The target is an acyl carrier protein from Actinomycetes.

Target sequence: MSDNQVTTAHPAAAGLTMTELVQLLASETGAVAAADSIDDSTTFEDIGVDSLGLLGVITAIERGRGVNLPEESQQLERVTEFVSMVNDNLRKVG

Starting binder sequence: SFLTRTEKARIKEIHKRIGLPEPSKEAIEEAFESEELVDEYFDELINIVLEIEKKLGKRTRKTAGILFQIPKFRKIAYEIVEAKKNQ

A model of the two together, with the target as the first chain:
Amino acid sequence: MSDNQVTTAHPAAAGLTMTELVQLLASETGAVAAADSIDDSTTFEDIGVDSLGLLGVITAIERGRGVNLPEESQQLERVTEFVSMVNDNLRKVG
Amino acid sequence: SFLTRTEKARIKEIHKRIGLPEPSKEAIEEAFESEELVDEYFDELINIVLEIEKKLGKRTRKTAGILFQIPKFRKIAYEIVEAKKNQ
């Protein structure tokens, strides 16, 4: 039924991992964080990422994946909520 | 518009942090007409940040963050200029 069956290879729709996010944080903001140290309570502030830095990460994701993320992504304080929102948007295939 | 909503938000935030008014749509369009104009625009932003640091006598987290972001945004701006040439 769905075009997004688990067995289908679609690299453009592949999810954003925490490892990939921490690499983007380093390259776009200079912030250093280990992927396995981030839990549901970790905020961008905790790891030294401010609103301008987060906009840089969003830009990199949008350009790298060819997507437009919702404006609410700019407002998320928690890292895991941000990853969830990004992945929700990457999985939306009509 | 050639800039995404997020790219416009980055420009707006940088302007706000350094005390410049939000740029008009026309000012942005003019600044991104060529690589030379992109360079003039971002060099002026850098100069303003450096003047702020000179008056403060130090580099702050805020000014360092802007200076970190500018080269990355300039690279994106070059890509936007190039994409416009292919339209």

Every structure and binding outcome described here is a computational prediction, not a measurement.

## Position 84

The binder's Lys84, in its fourth helix, makes no steady contact with the target. What does arginine in its place do to the interaction?

It tightens the predicted interaction, and this variant becomes the current lead. Arg84 has no steady contact either, so the interface offers no explanation.

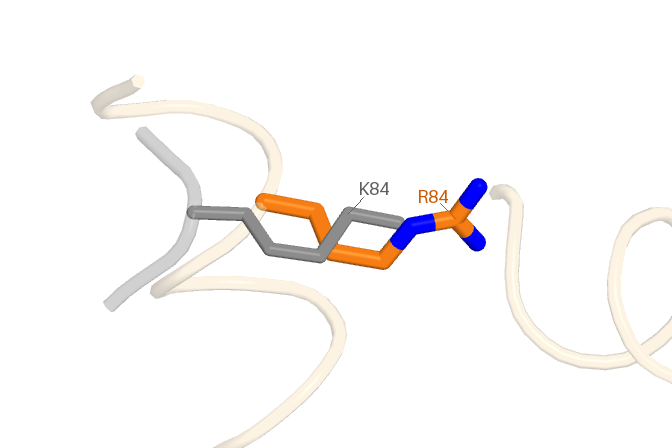
Arginine in place of Lys84, with no target residue near enough to draw; close-ups show old side chains in gray, new ones in orange and target residues in blue. These views use one predicted model apiece and draw its polar contacts as dashes; the text goes by what most predictions agree on, which may be fewer bonds.

## Positions 17 and 75

In the binder's first helix, Arg17 forms a salt bridge with target Asp50, hydrogen-bonds to Ser51 and rests against Leu52. Binder Lys75, in the fourth helix, has no steady partner. Is glutamine in place of Arg17, with glutamate in place of Lys75, bad news for binding?

Yes, the prediction is very bad news, and we keep the lead. No reliable bound structure emerges. Losing the salt bridge may matter here, but the two mutations cannot be separated.

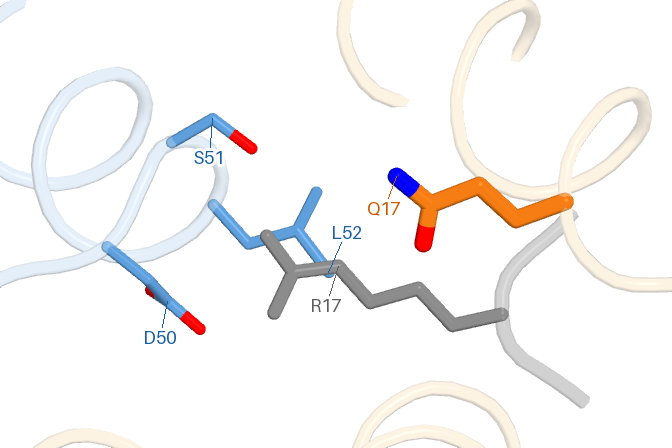
Glutamine in place of Arg17, beside target Asp50, Ser51 and Leu52.

## Positions 5 and 17

Binder Arg5, early in the first helix, lies against target Glu71 and hydrogen-bonds to Gln74 and the Leu69 backbone. Does methionine in place of Arg5, with glutamate in place of the salt-bridging Arg17, gain binding?

No, it loses predicted binding and is dropped. Met5 keeps only the Glu71 contact. Glu17 still touches target Leu52 but brings a negative charge close to Asp50, so repulsion probably contributes.

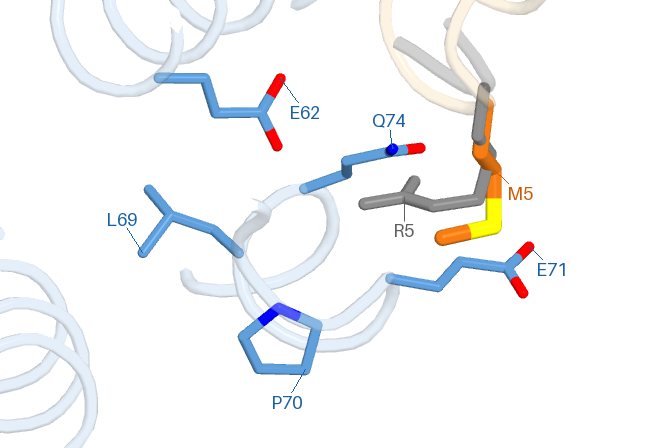
Methionine in place of Arg5, near target Leu69, Glu71 and Gln74.

## Positions 72 and 76

On the binder's fourth helix, Lys72 hydrogen-bonds to the target's Ser27 backbone and Ile76 leans on its Arg63. What happens with arginine in place of Lys72 and phenylalanine in place of Ile76?

The predicted interaction loosens sharply, so neither stays. Both side chains are larger and might crowd the interface, but without a trustworthy model of the complex that is a guess.

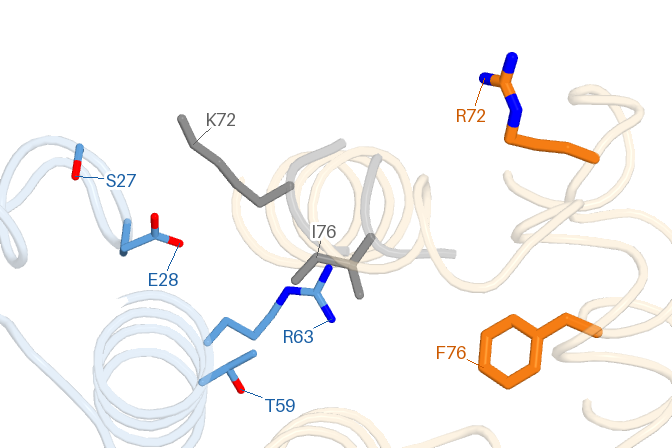
Arginine in place of Lys72 and phenylalanine in place of Ile76, laid onto the earlier design's pose near target Ser27, Glu28, Thr59 and Arg63.

## Positions 10 and 17

Binder Arg10, in the first helix, lies across target Leu55, Gly56 and Thr59, hydrogen-bonding to the last. Is it bad news to put tyrosine in place of Arg10 and methionine in place of Arg17, the partner of target Asp50?

Yes, predicted binding is far worse, and the lead stands. The binder finds no convincing placement, leaving it unclear which mutation is responsible.

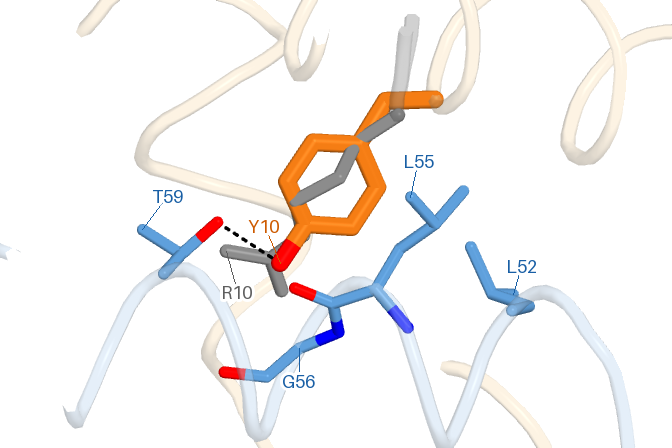
Tyrosine in place of Arg10, facing target Leu52, Leu55, Gly56 and Thr59.

## Positions 48 and 75

Neither Ile48, in the binder's third helix, nor its Lys75 touches the target steadily. Does threonine in place of Ile48, with glutamate in place of Lys75, gain binding?

Yes, it gains predicted binding, and both mutations join the current lead. Neither new residue makes steady contact, although binder Arg5 picks up a hydrogen bond to the target's Pro70 backbone. Any benefit is presumably indirect. Glu75 is evidently tolerable, which points suspicion toward Gln17 in their earlier pairing.

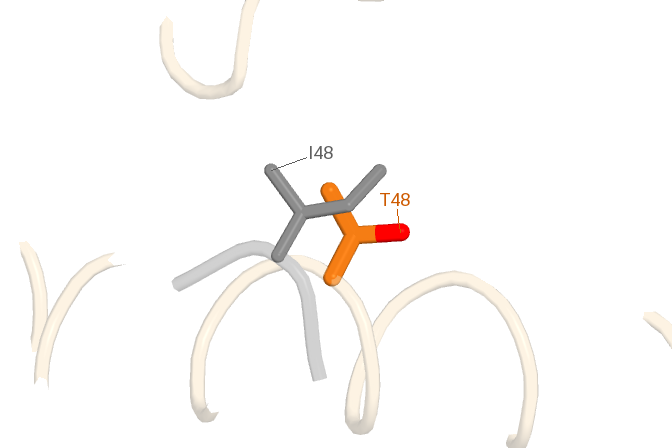
Threonine in place of Ile48, with no target residue close enough to draw.

## Position 72

Binder Lys72 reaches the backbone of target Ser27. What does asparagine in its place do?

It loosens the predicted interaction and is set aside. Asn72 only grazes target Glu28, while binder Gln69 moves its hydrogen bond from the target's Glu28 backbone to that of Leu52. Asparagine is probably too short to reach Ser27.

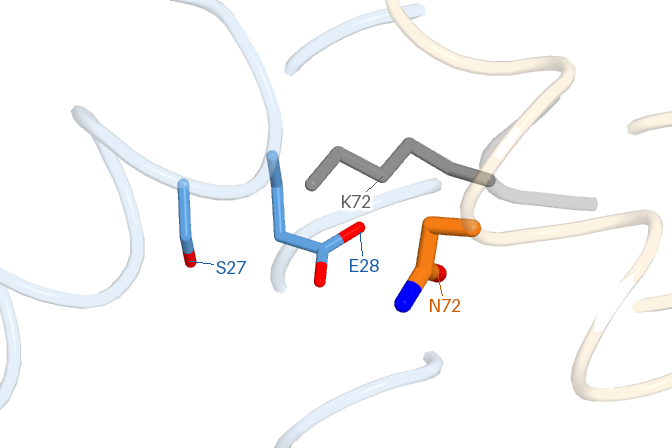
Asparagine in place of Lys72, near target Ser27 and Glu28.

## Positions 9 and 69

Binder Ala9, in the first helix, sits against target Leu55. Gln69, in the binder's fourth, touches target Leu52 and hydrogen-bonds to the Glu28 backbone. Are serine in place of Ala9 and methionine in place of Gln69 bad news?

Yes, predicted binding suffers heavily, and both are discarded. The leucine contacts survive, but the Glu28 bond goes, as does binder Arg5's bond to target Pro70. Polar serine may suit greasy Leu55 poorly, though these changes don't clearly explain so large a loss.

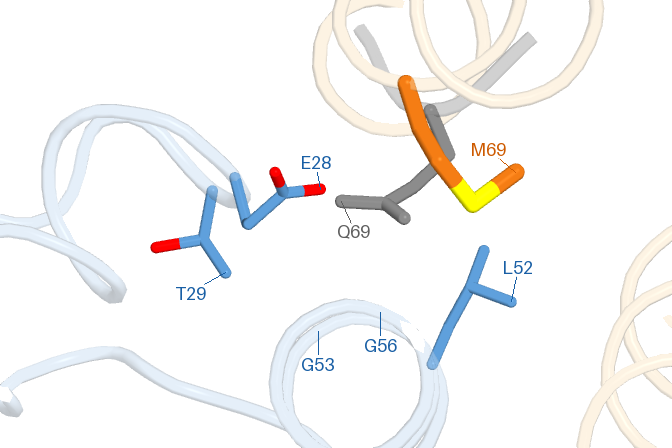
Methionine in place of Gln69, among target Glu28, Thr29, Leu52 and Gly53.

## Positions 9 and 68

Phe68, in the binder's fourth helix, covers target Glu28, Thr29 and Gly30. Is isoleucine in place of Phe68, with arginine in place of the Leu55-facing Ala9, a gain-of-binding variant?

No, it loses a great deal of predicted binding, and the lead holds. Arg9 keeps target Leu55 and adds a salt bridge to Glu71 and a hydrogen bond to Gln74, but binder Arg5 loses Pro70 and Glu71. Ile68 reaches only target Thr29. Displacing a neighbor and giving up the broad ring could each outweigh the new bonds.

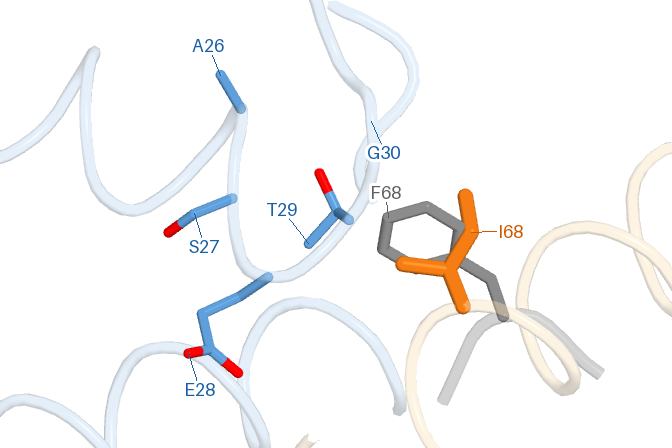
Isoleucine in place of Phe68, beside target Glu28, Thr29 and Gly30.

## Positions 10 and 17 again

Binder Arg10 spans target Leu55, Gly56 and Thr59, while Arg17 holds Asp50, Ser51 and Leu52. What do tryptophan in place of Arg10 and glutamine in place of Arg17 do?

They tighten the predicted interaction, giving a new current lead. Trp10 settles against target Leu52 and Leu55, and Gln17 keeps only the Ser51 hydrogen bond. Binder Glu13 gains contacts with target Ser51 and Leu55. Burying two leucines under a large ring plausibly makes up for the salt bridge, which would explain why Gln17 fared badly without it. Tryptophan is never tried alone, however.

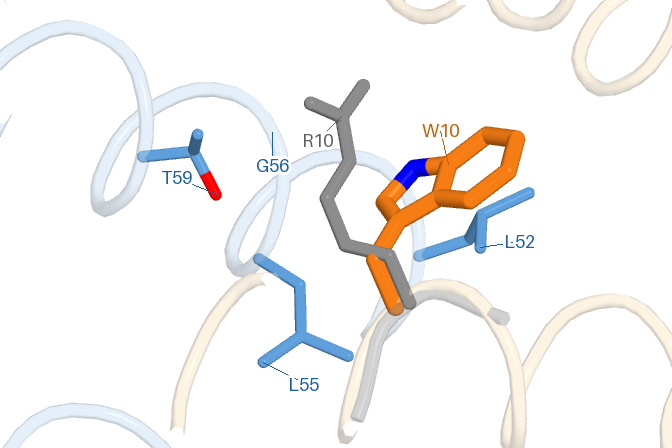
Tryptophan in place of Arg10, facing target Leu52, Leu55, Gly56 and Thr59.

## Positions 7 and 72

Glu7, in the binder's first helix, touches target Thr59 and forms a salt bridge with Arg63, while binder Lys72 bonds to target Ser27. Is lysine in place of Glu7, with arginine in place of Lys72, bad news?

Yes, predicted binding falls steeply, and we keep neither. Lys7 has no steady contact, as might be expected of a positive charge near Arg63. Arg72 retains the Ser27 bond and adds a salt bridge to target Glu28. The charge reversal seems the likelier cause, but both variants containing Arg72 do badly.

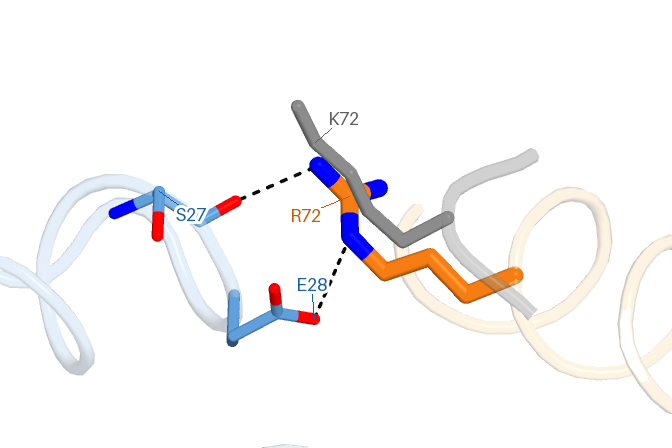
Arginine in place of Lys72, near target Ser27 and Glu28.

## Positions 5 and 69

Binder Arg5 now just rests on target Glu71, while binder Gln69 touches target Leu52 and bonds to the Gly53 backbone. Does glutamine in place of Arg5, with leucine in place of Gln69, gain binding?

No, predicted binding is about the same, so the lead is unchanged. Gln5 keeps target Glu71 and adds hydrogen bonds to Gln74 and the Leu69 backbone. The binder's new leucine nestles against target Thr29, Leu52 and Gly53. Both positions may be accommodating, or their effects may cancel.

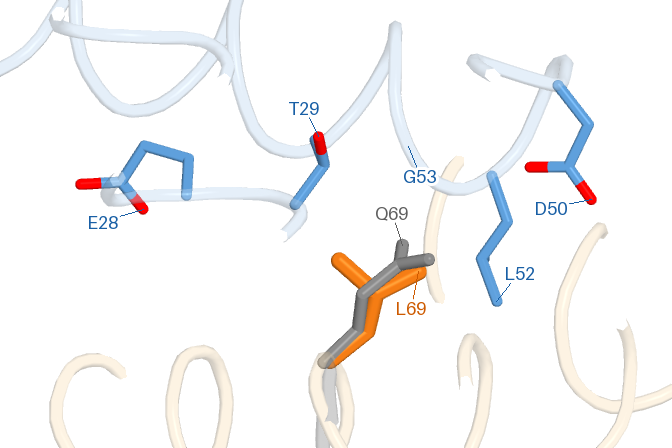
Leucine in place of Gln69, among target Thr29, Leu52 and Gly53.

## Positions 13 and 69

Glu13, in the binder's first helix, hydrogen-bonds to target Ser51 and touches Leu52 and Leu55. What happens with phenylalanine in place of Glu13 and arginine in place of Gln69, which sits by target Leu52 and Gly53?

The predicted interaction loosens drastically, and the variant is dropped. No dependable complex is modelled. Phenylalanine cannot make the Ser51 bond, and arginine may be awkward beside Leu52, so either could be responsible.

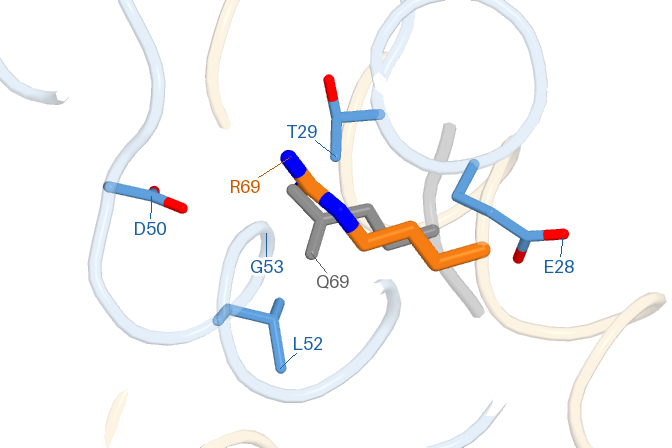
Arginine in place of Gln69, near target Glu28, Asp50, Leu52 and Gly53.

## Positions 6 and 66

Thr6, in the binder's first helix, fits against target Ile58 and Thr59 and hydrogen-bonds to Glu62. Ile66, in the fourth, just brushes target Leu52. Are tyrosine in place of Thr6 and valine in place of Ile66 bad news?

Yes, predicted binding is much worse, and both are left behind. The binder's placement becomes uncertain. Tyrosine may be too bulky for threonine's niche, though valine could also disturb the binder's own packing.

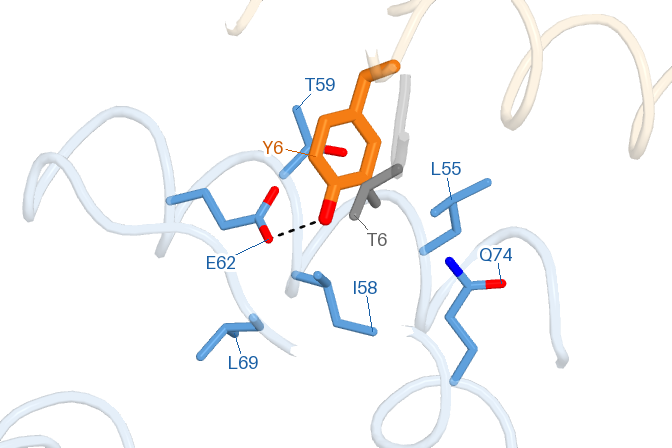
Tyrosine in place of Thr6, near target Ile58, Thr59 and Glu62.

## Position 68

Binder Phe68 lies over target Glu28, Thr29 and Gly30. Does serine in its place gain binding?

No, it loses predicted binding, so phenylalanine stays. Ser68 makes only glancing contact with target Glu28 and Thr29, suggesting that this patch needs a broad side chain to cover it.

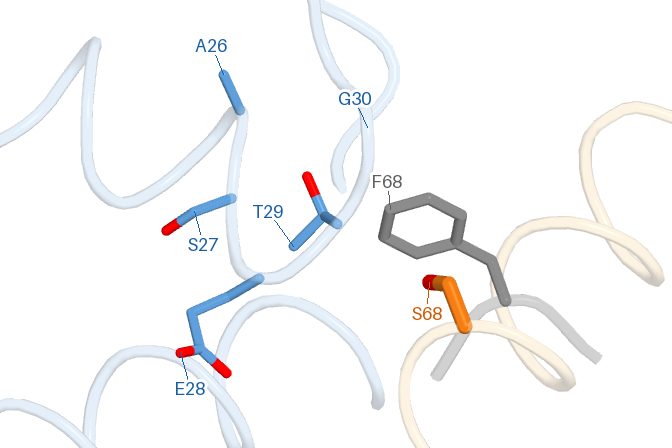
Serine in place of Phe68, beside target Glu28, Thr29 and Gly30.

## Position 79

Glu79, in the binder's fourth helix, forms a salt bridge with target Arg63. What does alanine in its place do?

Nothing notable: the predicted interaction holds, and the lead keeps glutamate. Ala79 scarcely reaches Arg63. The bridge may be dispensable because binder Glu7 pairs with the same arginine.

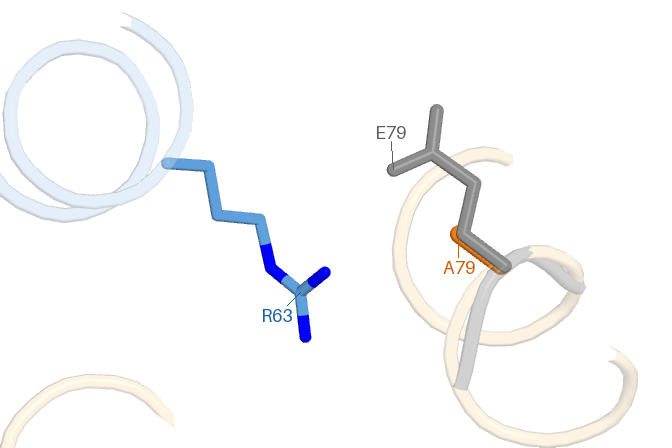
Alanine in place of Glu79, near target Arg63.

## What the target wants

The best design carries Trp10, Gln17, Thr48, Glu75 and Arg84. It ranks far above the start in predicted binding, with a confidently modelled interface.

Final binder sequence: SFLTRTEKAWIKEIHKQIGLPEPSKEAIEEAFESEELVDEYFDELINTVLEIEKKLGKRTRKTAGILFQIPKFREIAYEIVEARKNQ

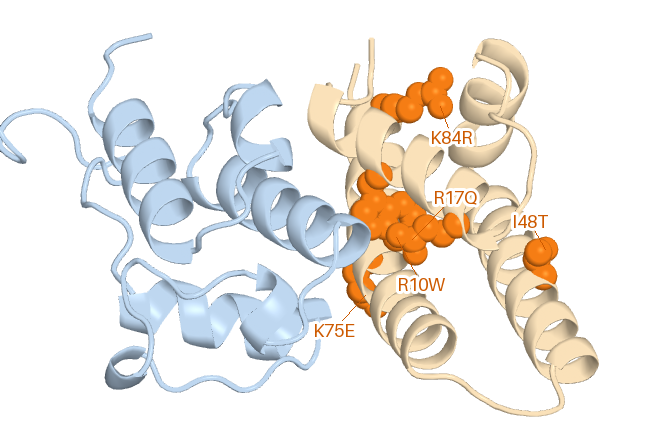
The final complex, with the target pale blue, the binder pale orange and side chains that differ from the start as orange spheres.

The predictions favor covering target Leu52 and Leu55 from the binder's first helix, with tryptophan at 10 flanked by Ala9, Glu13 and Ile14. Alongside that tryptophan, a neutral glutamine at 17 suffices to bond to target Ser51. They also favor keeping a small polar residue at binder position 6 for target Glu62, and an acid at 7 for Arg63, though these lessons come from paired mutations.

On the fourth helix, single mutations support a broad ring at 68 over target Glu28 to Gly30 and a long lysine at 72 reaching Ser27. The acid at 79 appears optional, and binder positions 5 and 69 accept glutamine and leucine together.

Avoid shrinking binder residues 68 or 72, and be wary of bulk at 6, replacing Ala9, or placing like charges beside target Asp50 and Arg63. Extra salt bridges alone do not guarantee better predicted binding.